# Antibody mutations against a Parcubacteria HIT domain protein

A loop glutamate, met by both antibody chains at once, stood out in the site on this target, a HIT domain-containing protein from the Parcubacteria group. All structures here were predicted by computer, and the outcomes were calculated from their interfaces rather than measured.

Target sequence: MKDCIFCKIIAGEVPSEKAHHEDERIVSFPDAHPVQPGHTLVVPAKHYQWFWELPDDLANDLFKVARTLARSLKEKTGADYIQLSIVGKDVPHVHLHLIPRFTKDNPPAV

Starting antibody Fv: VH: QVQLVQSGAEVKKPGSSVKVSCKASGGSFVRLAIHWVRQAPGQGLEWIGRIVAIYDDINYNQKFKGRATITADKSTSTAYMELSSLRSEDTAVYYCARFRYRRDSIEAYWGQGTLVTVSS VL: QIQLTQSPSSLSASVGDRVTITCSASSSIDYLYWYQQKPGKAPKAWIYYNNKLQSGVPSRFSGSGSGTDYTLTISSLQPEDFATYYCQQYSNSLMTFGGGTKVEIK

Modelled complex:
């Protein structure tokens, strides 16, 4: 979409960090305002506003990529666990948050 | 490695159309932008437009809007630029190009160019 | 669309001269790029993000500027630097090139 910053990042049209994962349908990159060092986004290349609008195969592959990246991220950062969140408030393009967490952290209650 | 291979030179009459192809290999065709740029003999570079094939996002230089049509065929990894109502001043080398903006570099890949000559 | 005005359109200079090329944007931009082109060849990326040199570009080249006014400088012109230089910007998925500056030996 014309006004979507994630679409522009994915298309290589604006300056961006090197992706941790990059294929035709899925790209990952660091969050611009990280909650913790290593805060990573996993994003479909095609623009979908809400996660329930994703085609089934893409939704499944996003989750598979997120799990693989989460394992790598945990090892690299020494986190106790990795938080997975889908929010979508700030940027209306589906993005999965992978956030390194430590047991002393106090994330928002569910 | 990214390679962009264009169709061969064309000689056209005024009022006709030309369609130049650009076959991409290496890197993502559907996700990454493909640009079209032309250069008339002894003249500067002129951007025509670009396409991101995954969502058919196309932008044109206003000068060419209405005469240029940029398309893509995902199955063949080929982009096309068609220019209609040709005039002698459309004689130029037409390039396809890919620009990828990185934090520490710009990856710029150009096709070999396609000479289009418009003459009566 | 943002217009880029390059100056001068051409110049003649001797080996060893300091050469300065300017590029003015019709409205403020974040990033300006420079390309070098030799006859019969596609342009090469030369300077990115206003002042950063592409790999392999000699250190006698520099870029400066922000907002609307940008400069490419060659501190000591060499024979291989004779080429045409273009500034370029890419904002809101719309690209513009400057008119080019041809650098000739004399």
């Amino acid at each position: 979409m014309k006004d979507c910053i994630f679409c522009k990042i994915i298309a290589g049209e604006v300056p961006s960090e090197k992706a941790h994962h990059e294929d035709e349908r899925i790209v990952s990159f660091p969050d611009a305002h990280p909650v913790q060092p290593g805060h990573t986004l996993v994003v479909p290349a095609k623009h979908y506003q809400w996660f329930w609008e994703l085609p089934d195969d893409l939704a499944n592959d996003l989750f598979k990529v997120a799990r693989t990246l989460a394992r790598s991220l945990k090892e690299k950062t020494g986190a106790d666990y990795i938080q997975l969140s889908i929010v979508g408030k700030d940027v209306p393009h589906v993005h999965l948050h992978l956030i390194p967490r430590f047991t002393k952290d106090n994330p928002p209650a569910v | 490695q990214v390679q962009l291979v264009q169709s061969g030179a064309e000689v056209k009459k005024p009022g006709s159309s030309v369609k130049v192809s650009c076959k991409a290999s290496g890197g993502s065709f559907v996700r990454l932008a493909i640009h079209w740029v032309r250069q008339a003999p002894g003249q500067g570079l002129e951007w025509i437009g670009r396409i991101v094939a995954i969502y058919d996002d196309i932008n044109y230089n206003q000068k060419f809007k209405g005469r240029a049509t940029i398309t893509a065929d995902k199955s063949t990894s080929t982009a096309y630029m068609e220019l209609s109502s040709l005039r002698s001043e459309d004689t130029a080398v037409y390039y396809c190009a890919r620009f990828r903006y990185r934090r520490d570099s710009i990856e710029a890949y150009w096709g070999q160019g396609t000479l289009v000559t418009v003459s009566s | 669309q943002i217009q880029l005005t390059q100056s001068p359109s051409s110049l003649s200079a001797s080996v060893g001269d300091r050469v300065t090329i300017t590029c003015s944007a019709s409205s403020s931009i974040d990033y300006l790029y420079w390309y070098q082109q030799k006859p019969g060849k596609a342009p090469k990326a030369w300077i990115y993000y206003n002042n950063k040199l592409q790999s392999g570009v000699p250190s006698r080249f520099s870029g400066s500027g922000s907002g609307t006014d940008y400069t490419l400088t060659i501190s000591s012109l060499q024979p291989e630097d004779f080429a045409t230089y273009y500034c370029q910007q890419y904002s809101n998925s719309l690209m513009t090139f400057g008119g080019g500056t041809k650098v000739e030996i004399k």

That glutamate was target Glu13. Numbering runs sequentially along each chain and follows no antibody scheme. Each candidate was made from, and compared with, the best design so far, called the baseline.

Candidate 1. With lysine in place of both heavy-chain Arg31 and Arg103, predicted affinity increased, and this became the baseline. In CDR-H1, Lys31 kept the salt bridge to target Glu22 and the packing against Ile10, Val27 and Ala45, but gave up hydrogen bonds to the Ile10 and Asp23 backbones. In CDR-H3, Lys103 held target Ser16 and Glu17 as arginine had. These contacts did not explain the gain.

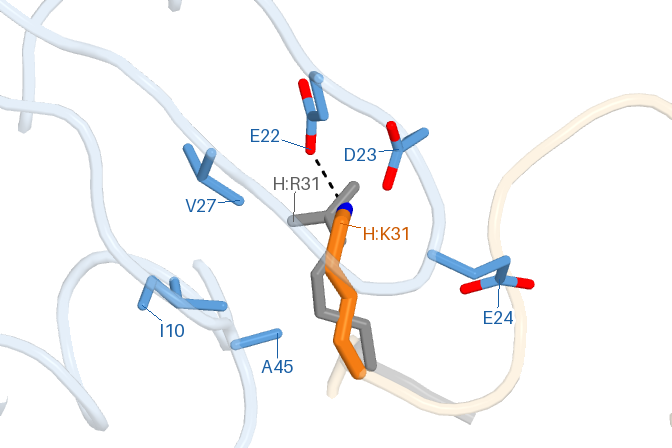
Lysine (orange) in place of heavy-chain Arg31 (gray), with target residues (blue) including Ile10, Glu22 and Asp23. These views use one predicted model apiece and draw its polar contacts as dashes; the text goes by what most predictions agree on, which may be fewer bonds.

Candidate 2. Arginine in place of light-chain Ser93 came out behind in the prediction and was dropped. The CDR-L3 serine had only grazed target Glu13. Arginine formed a salt bridge with it and hydrogen-bonded to the target's Lys2 backbone, but also lay against Lys2 and Lys8. A positive charge among these lysines may have cost more than the new bonds returned.

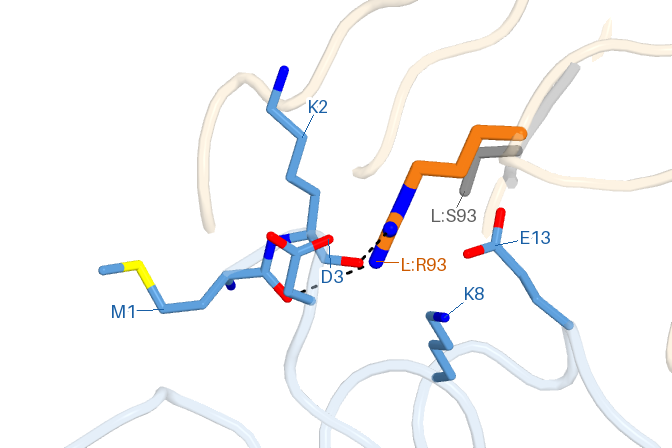
Arginine in place of light-chain Ser93, with target Lys2, Lys8 and Glu13.

Candidate 3. Phenylalanine in place of heavy-chain Arg102 strengthened the modelled interaction and was kept. The CDR-H3 arginine had skimmed the target from Pro15 to Ala19, whereas phenylalanine settled against Lys18. An aromatic ring can lie along a lysine's hydrocarbon stem without repelling its charge, which probably helped.

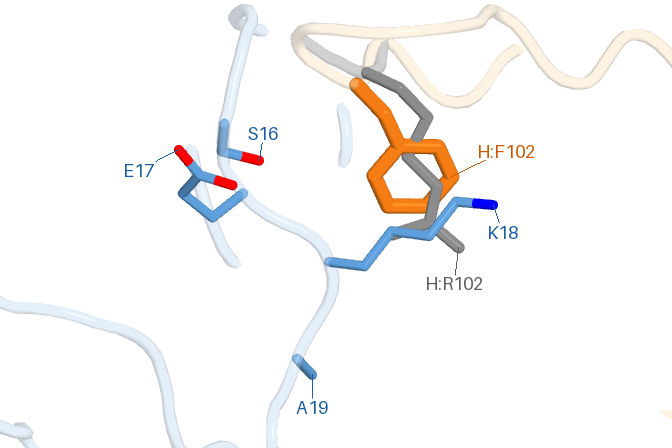
Phenylalanine in place of heavy-chain Arg102, with target Ser16 through Ala19.

Candidate 4. Asparagine in place of light-chain Asp30, with arginine in place of light-chain Ser93, was predicted to bind far worse, so the baseline stood. Position 30 in CDR-L1 had no lasting contact either way. Arg93 left target Glu13 for Lys2, while heavy-chain Ala33 and Val52 lost their hold on target Ala11, suggesting a disturbance beyond the light chain.

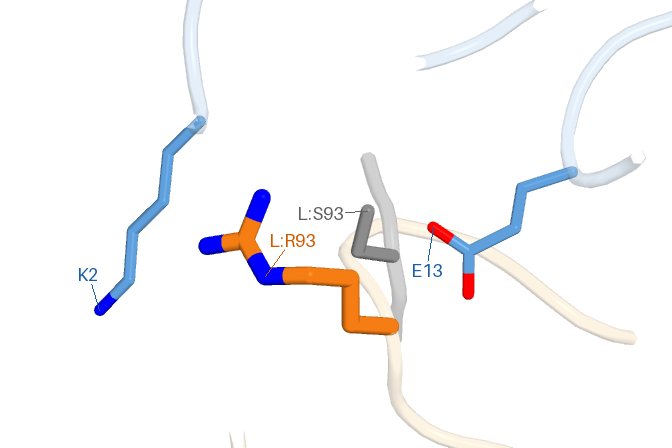
Arginine in place of light-chain Ser93, with target Lys2 and Glu13.

Candidate 5. This combined arginine in place of heavy-chain Lys31, lysine in place of heavy-chain Arg100 and lysine in place of light-chain Gln54. Predicted affinity decreased sharply, and none was kept. Arg31 regained its hydrogen bonds to the target backbone, and light-chain position 54 stayed out of contact. In CDR-H3, Lys100 lost the salt bridge to target Glu22, a plausible cause that was not tested alone.

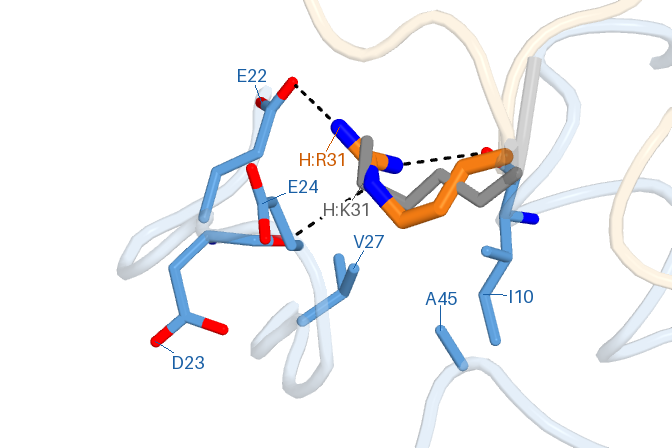
Arginine in place of heavy-chain Lys31, with target Ile10, Glu22 and Asp23.

Candidate 6. Isoleucine in place of heavy-chain Phe99, asparagine in place of light-chain Asp30 and glutamate in place of light-chain Gln54 together came out ahead in the prediction and entered the baseline. Position 99 in CDR-H3 still only brushed target Gly12, and neither light-chain position made steady contact. Heavy-chain Tyr101 gained packing against target Pro15, so the benefit may have been indirect.

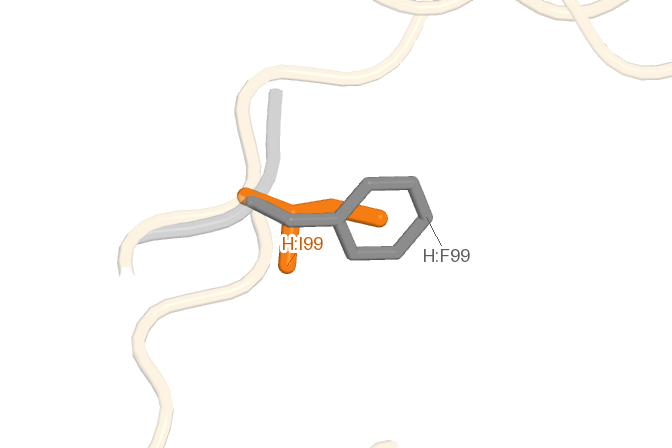
Isoleucine in place of heavy-chain Phe99, with no target residue near enough to draw.

Candidate 7. Tryptophan in place of heavy-chain Phe102 left predicted affinity about the same, and phenylalanine stayed. The larger ring covered target Glu17 as well as Lys18, but the smaller one apparently supplied most of what this spot rewarded.

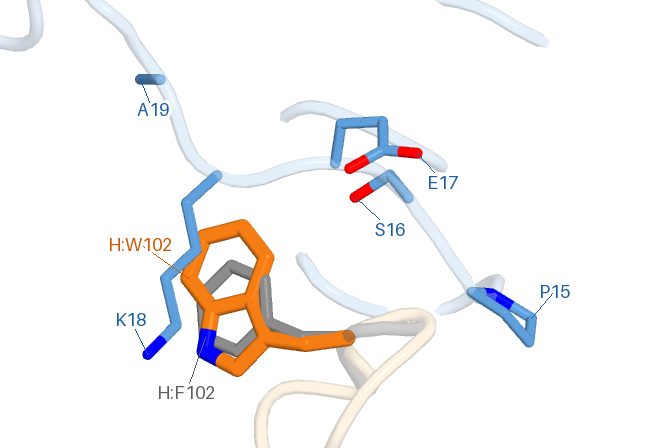
Tryptophan in place of heavy-chain Phe102, with target Pro15 through Ala19.

Candidate 8. With threonine in place of heavy-chain Ser28, glycine in place of heavy-chain Arg100 and asparagine in place of light-chain Tyr90, the modelled interaction got much weaker, and the set was discarded. Gly100 lost the salt bridge to target Glu22, and Asn90 in CDR-L3 lost tyrosine's hydrogen bond and packing with target Glu13. New contacts, including a hydrogen bond from Thr28 to target Glu22, seemingly could not compensate.

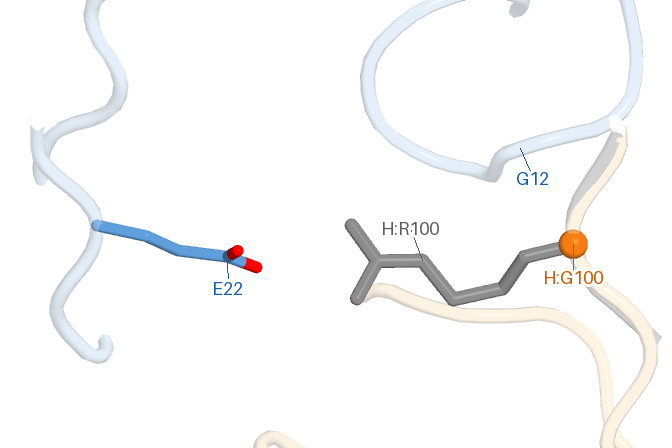
Glycine in place of heavy-chain Arg100, with target Gly12 and Glu22.

Candidate 9. Arginine in place of heavy-chain Lys31, plus glycine in place of heavy-chain Phe102, fell far behind in the prediction and was not kept. Arg31 hydrogen-bonded to the target's Ile10 backbone but no longer rested against Glu24 or Ala45. Glycine left target Lys18 without its aromatic partner, and neighbouring CDR-H3 residues lost packing against target Pro15. Either mutation could have contributed.

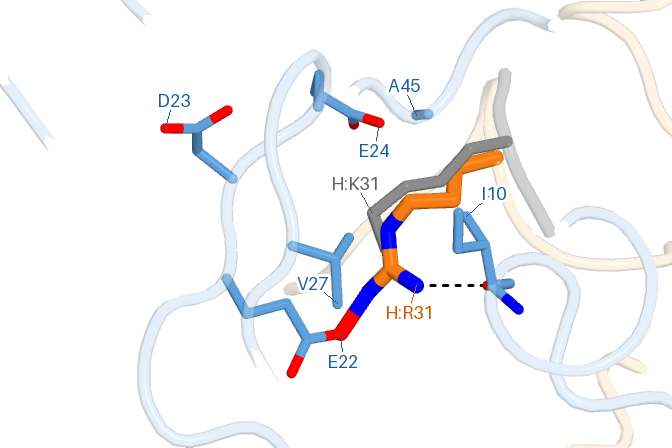
Arginine in place of heavy-chain Lys31, with target Ile10, Glu22, Glu24 and Ala45.

Candidate 10. Tyrosine in place of heavy-chain Phe29 and arginine in place of light-chain Tyr90 decreased predicted affinity, leaving the baseline unchanged. Position 29 lost its backbone hydrogen bond to target Glu24. Arg90 bonded to the backbone of target Glu13 without tyrosine's packing, and light-chain Tyr31 came away from target Pro15. The two mutations' effects could not be separated.

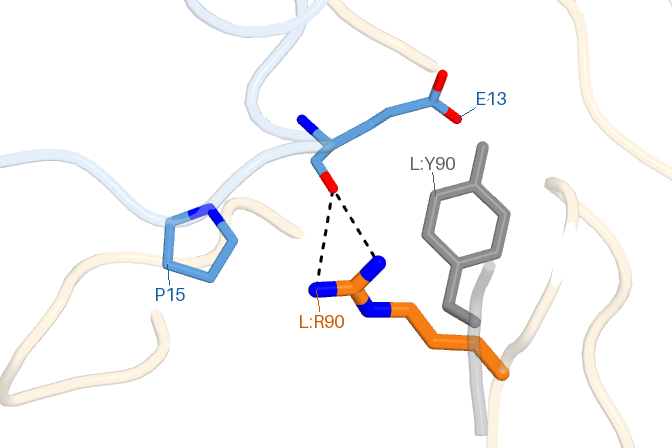
Arginine in place of light-chain Tyr90, with target Glu13 and Pro15.

Candidate 11. With proline in place of heavy-chain Ala33, the antibody was predicted to bind worse, and alanine stayed. The CDR-H1 alanine had made a backbone-to-backbone hydrogen bond with target Ala11. Proline packed against target Ala11 and Glu13, but it has no amide hydrogen to donate, and losing that bond probably accounted for the decline.

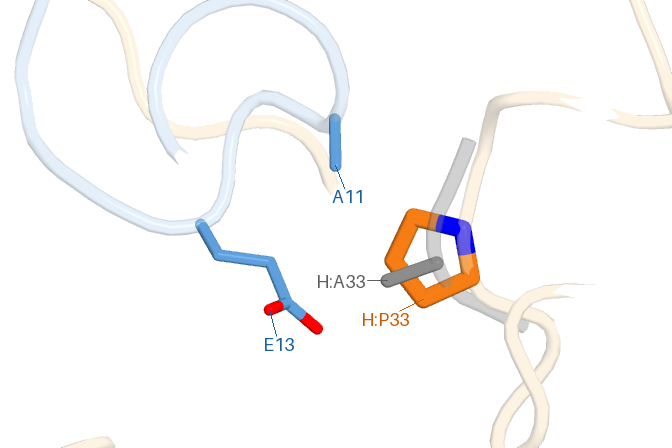
Proline in place of heavy-chain Ala33, with target Ala11 and Glu13.

Candidate 12. Tyrosine in place of heavy-chain Leu32 came out about level in the prediction and was not adopted. It retained leucine's contact with target Ala11 and added a hydrogen bond to Glu22, but heavy-chain Lys31 lost its salt bridge to that glutamate. One partner seemed simply to have displaced another.

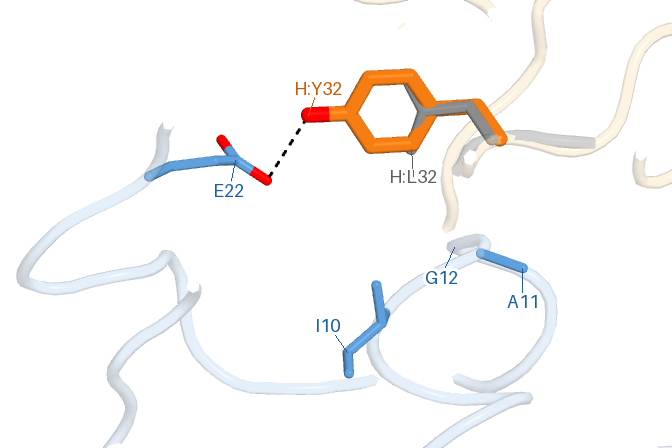
Tyrosine in place of heavy-chain Leu32, with target Ala11 and Glu22.

Candidate 13. Arginine in place of heavy-chain Phe29, with tryptophan in place of heavy-chain Ala33, was predicted to bind much worse and was rejected. The antibody could not be placed reliably on the target, so its new contacts were unknown. Alanine had sat against target Ala11 and Glu13, where tryptophan may not have fitted, though changing position 29, beside target Glu24, could also have mattered.

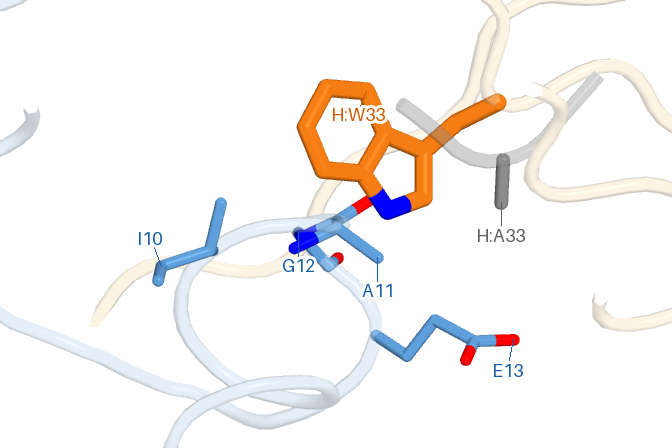
Tryptophan in place of heavy-chain Ala33, laid onto the baseline's pose, with target Ile10 through Glu13.

Candidate 14. The heavy chain took threonine in place of Tyr55, asparagine in place of Phe102 and serine in place of Asp104. The modelled interaction became far weaker, and the baseline held. In CDR-H2, Thr55 scarcely reached target Met1 and Cys7, which tyrosine had covered. Asn102 lost the packing against target Lys18, and Ser104 lost a marginal contact there. Removing both rings was the likeliest cause.

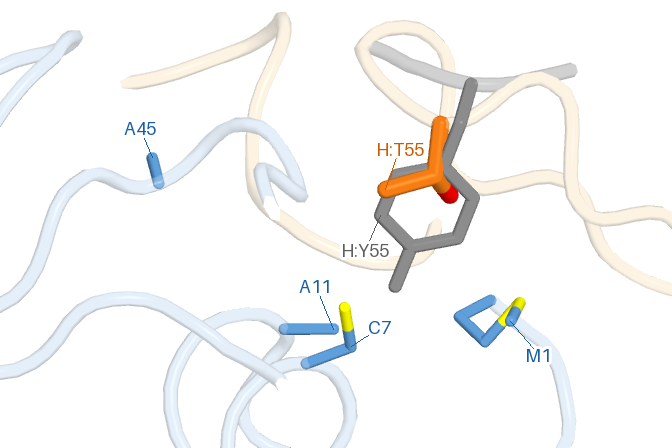
Threonine in place of heavy-chain Tyr55, with target Met1, Cys7 and Ala45.

Candidate 15. Histidine in place of both heavy-chain Ser28 and Lys103, with arginine in place of light-chain Tyr90, made little difference to predicted affinity and was not carried forward. His28 gained contact with target Glu22 through Glu24, and His103 kept the backbone bond to target Ser16. Arg90 shifted its packing from target Glu13 to Pro15, which light-chain Tyr31 released. Gains and losses may have cancelled.

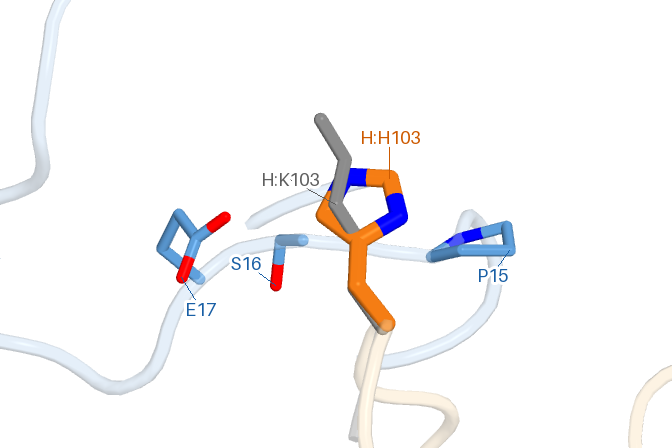
Histidine in place of heavy-chain Lys103, with target Pro15, Ser16 and Glu17.

Candidate 16. Glycine in place of heavy-chain Phe102, now alone, greatly decreased predicted affinity and was dropped. Packing against target Lys18 vanished, and heavy-chain Tyr101 slipped off target Pro15, although heavy-chain Lys103 gained a salt bridge to target Glu17. Losing the ring, perhaps with added loop flexibility, could therefore have been enough to explain candidate 9.

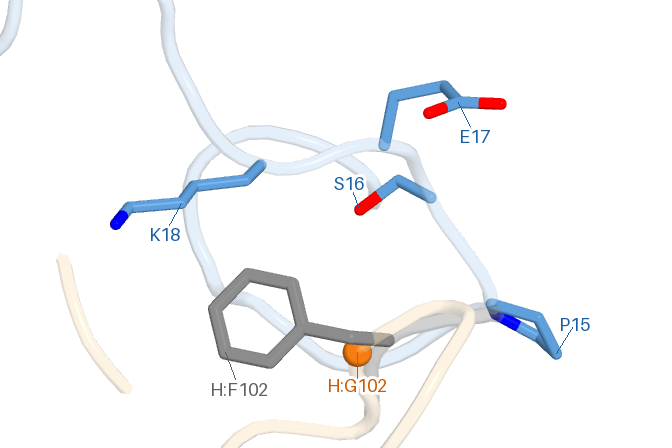
Glycine in place of heavy-chain Phe102, with target Pro15 through Lys18.

Candidate 17. With isoleucine in place of light-chain Tyr31, the antibody was predicted to bind better and became the baseline. Both CDR-L1 side chains lay against target Pro15, and the only change elsewhere was that heavy-chain Lys31 lost packing against target Glu24. A compact aliphatic group may have suited the proline ring, but the contacts did not establish why.

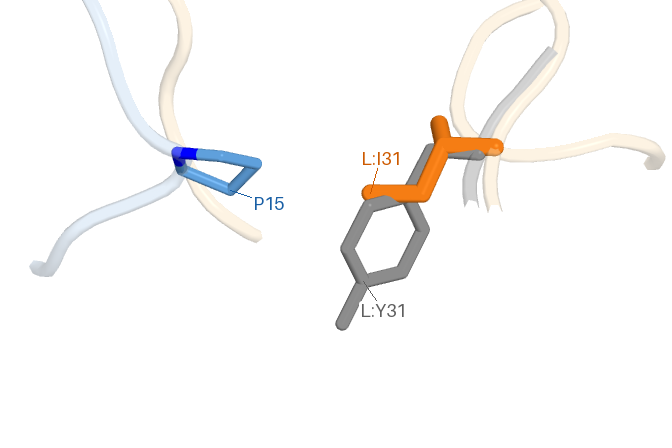
Isoleucine in place of light-chain Tyr31, with target Pro15.

Candidate 17 was the best overall, with a confidently modelled interface and a predicted affinity far above that of the starting antibody. It carried heavy-chain Lys31, Ile99, Phe102 and Lys103, and light-chain Asn30, Ile31 and Glu54.

Final antibody Fv: VH: QVQLVQSGAEVKKPGSSVKVSCKASGGSFVKLAIHWVRQAPGQGLEWIGRIVAIYDDINYNQKFKGRATITADKSTSTAYMELSSLRSEDTAVYYCARIRYFKDSIEAYWGQGTLVTVSS VL: QIQLTQSPSSLSASVGDRVTITCSASSSINILYWYQQKPGKAPKAWIYYNNKLESGVPSRFSGSGSGTDYTLTISSLQPEDFATYYCQQYSNSLMTFGGGTKVEIK

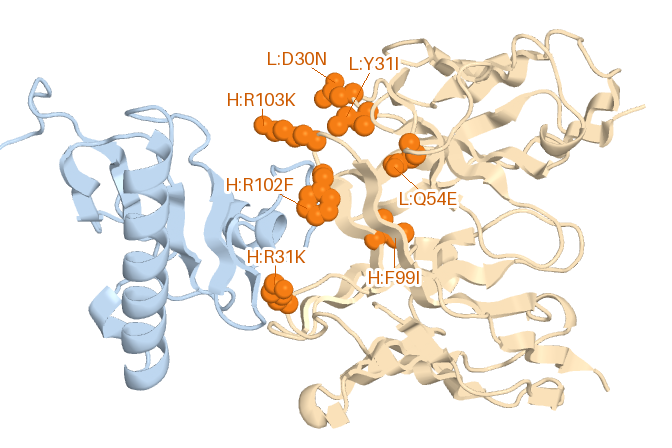
The final complex, with the target pale blue, the antibody pale orange and side chains that differ from the start as orange spheres.

The predictions most clearly favored an aromatic ring at heavy-chain 102 against target Lys18, and a residue at heavy-chain 33, probably a small one, whose backbone could bond to target Ala11. At target Pro15, they preferred isoleucine to tyrosine at light-chain 31.

Less certainly, because the mutations came in groups, they favored heavy-chain Arg100 and Lys31 around target Glu22, heavy-chain Tyr55 against target Cys7, and light-chain Tyr90 on target Glu13. Heavy-chain Arg50, never varied, formed a salt bridge with that glutamate, while the backbones of heavy-chain 101 and 103 paired with target Gly12 and Ser16.

The changes to avoid were glycine at heavy-chain 102, proline at heavy-chain 33, arginine at light-chain 93 near the target's lysines, and probably the loss of heavy-chain Arg100. Extra bulk at heavy-chain 32 or 102 added contacts without improving predicted affinity, so leucine and phenylalanine were enough there.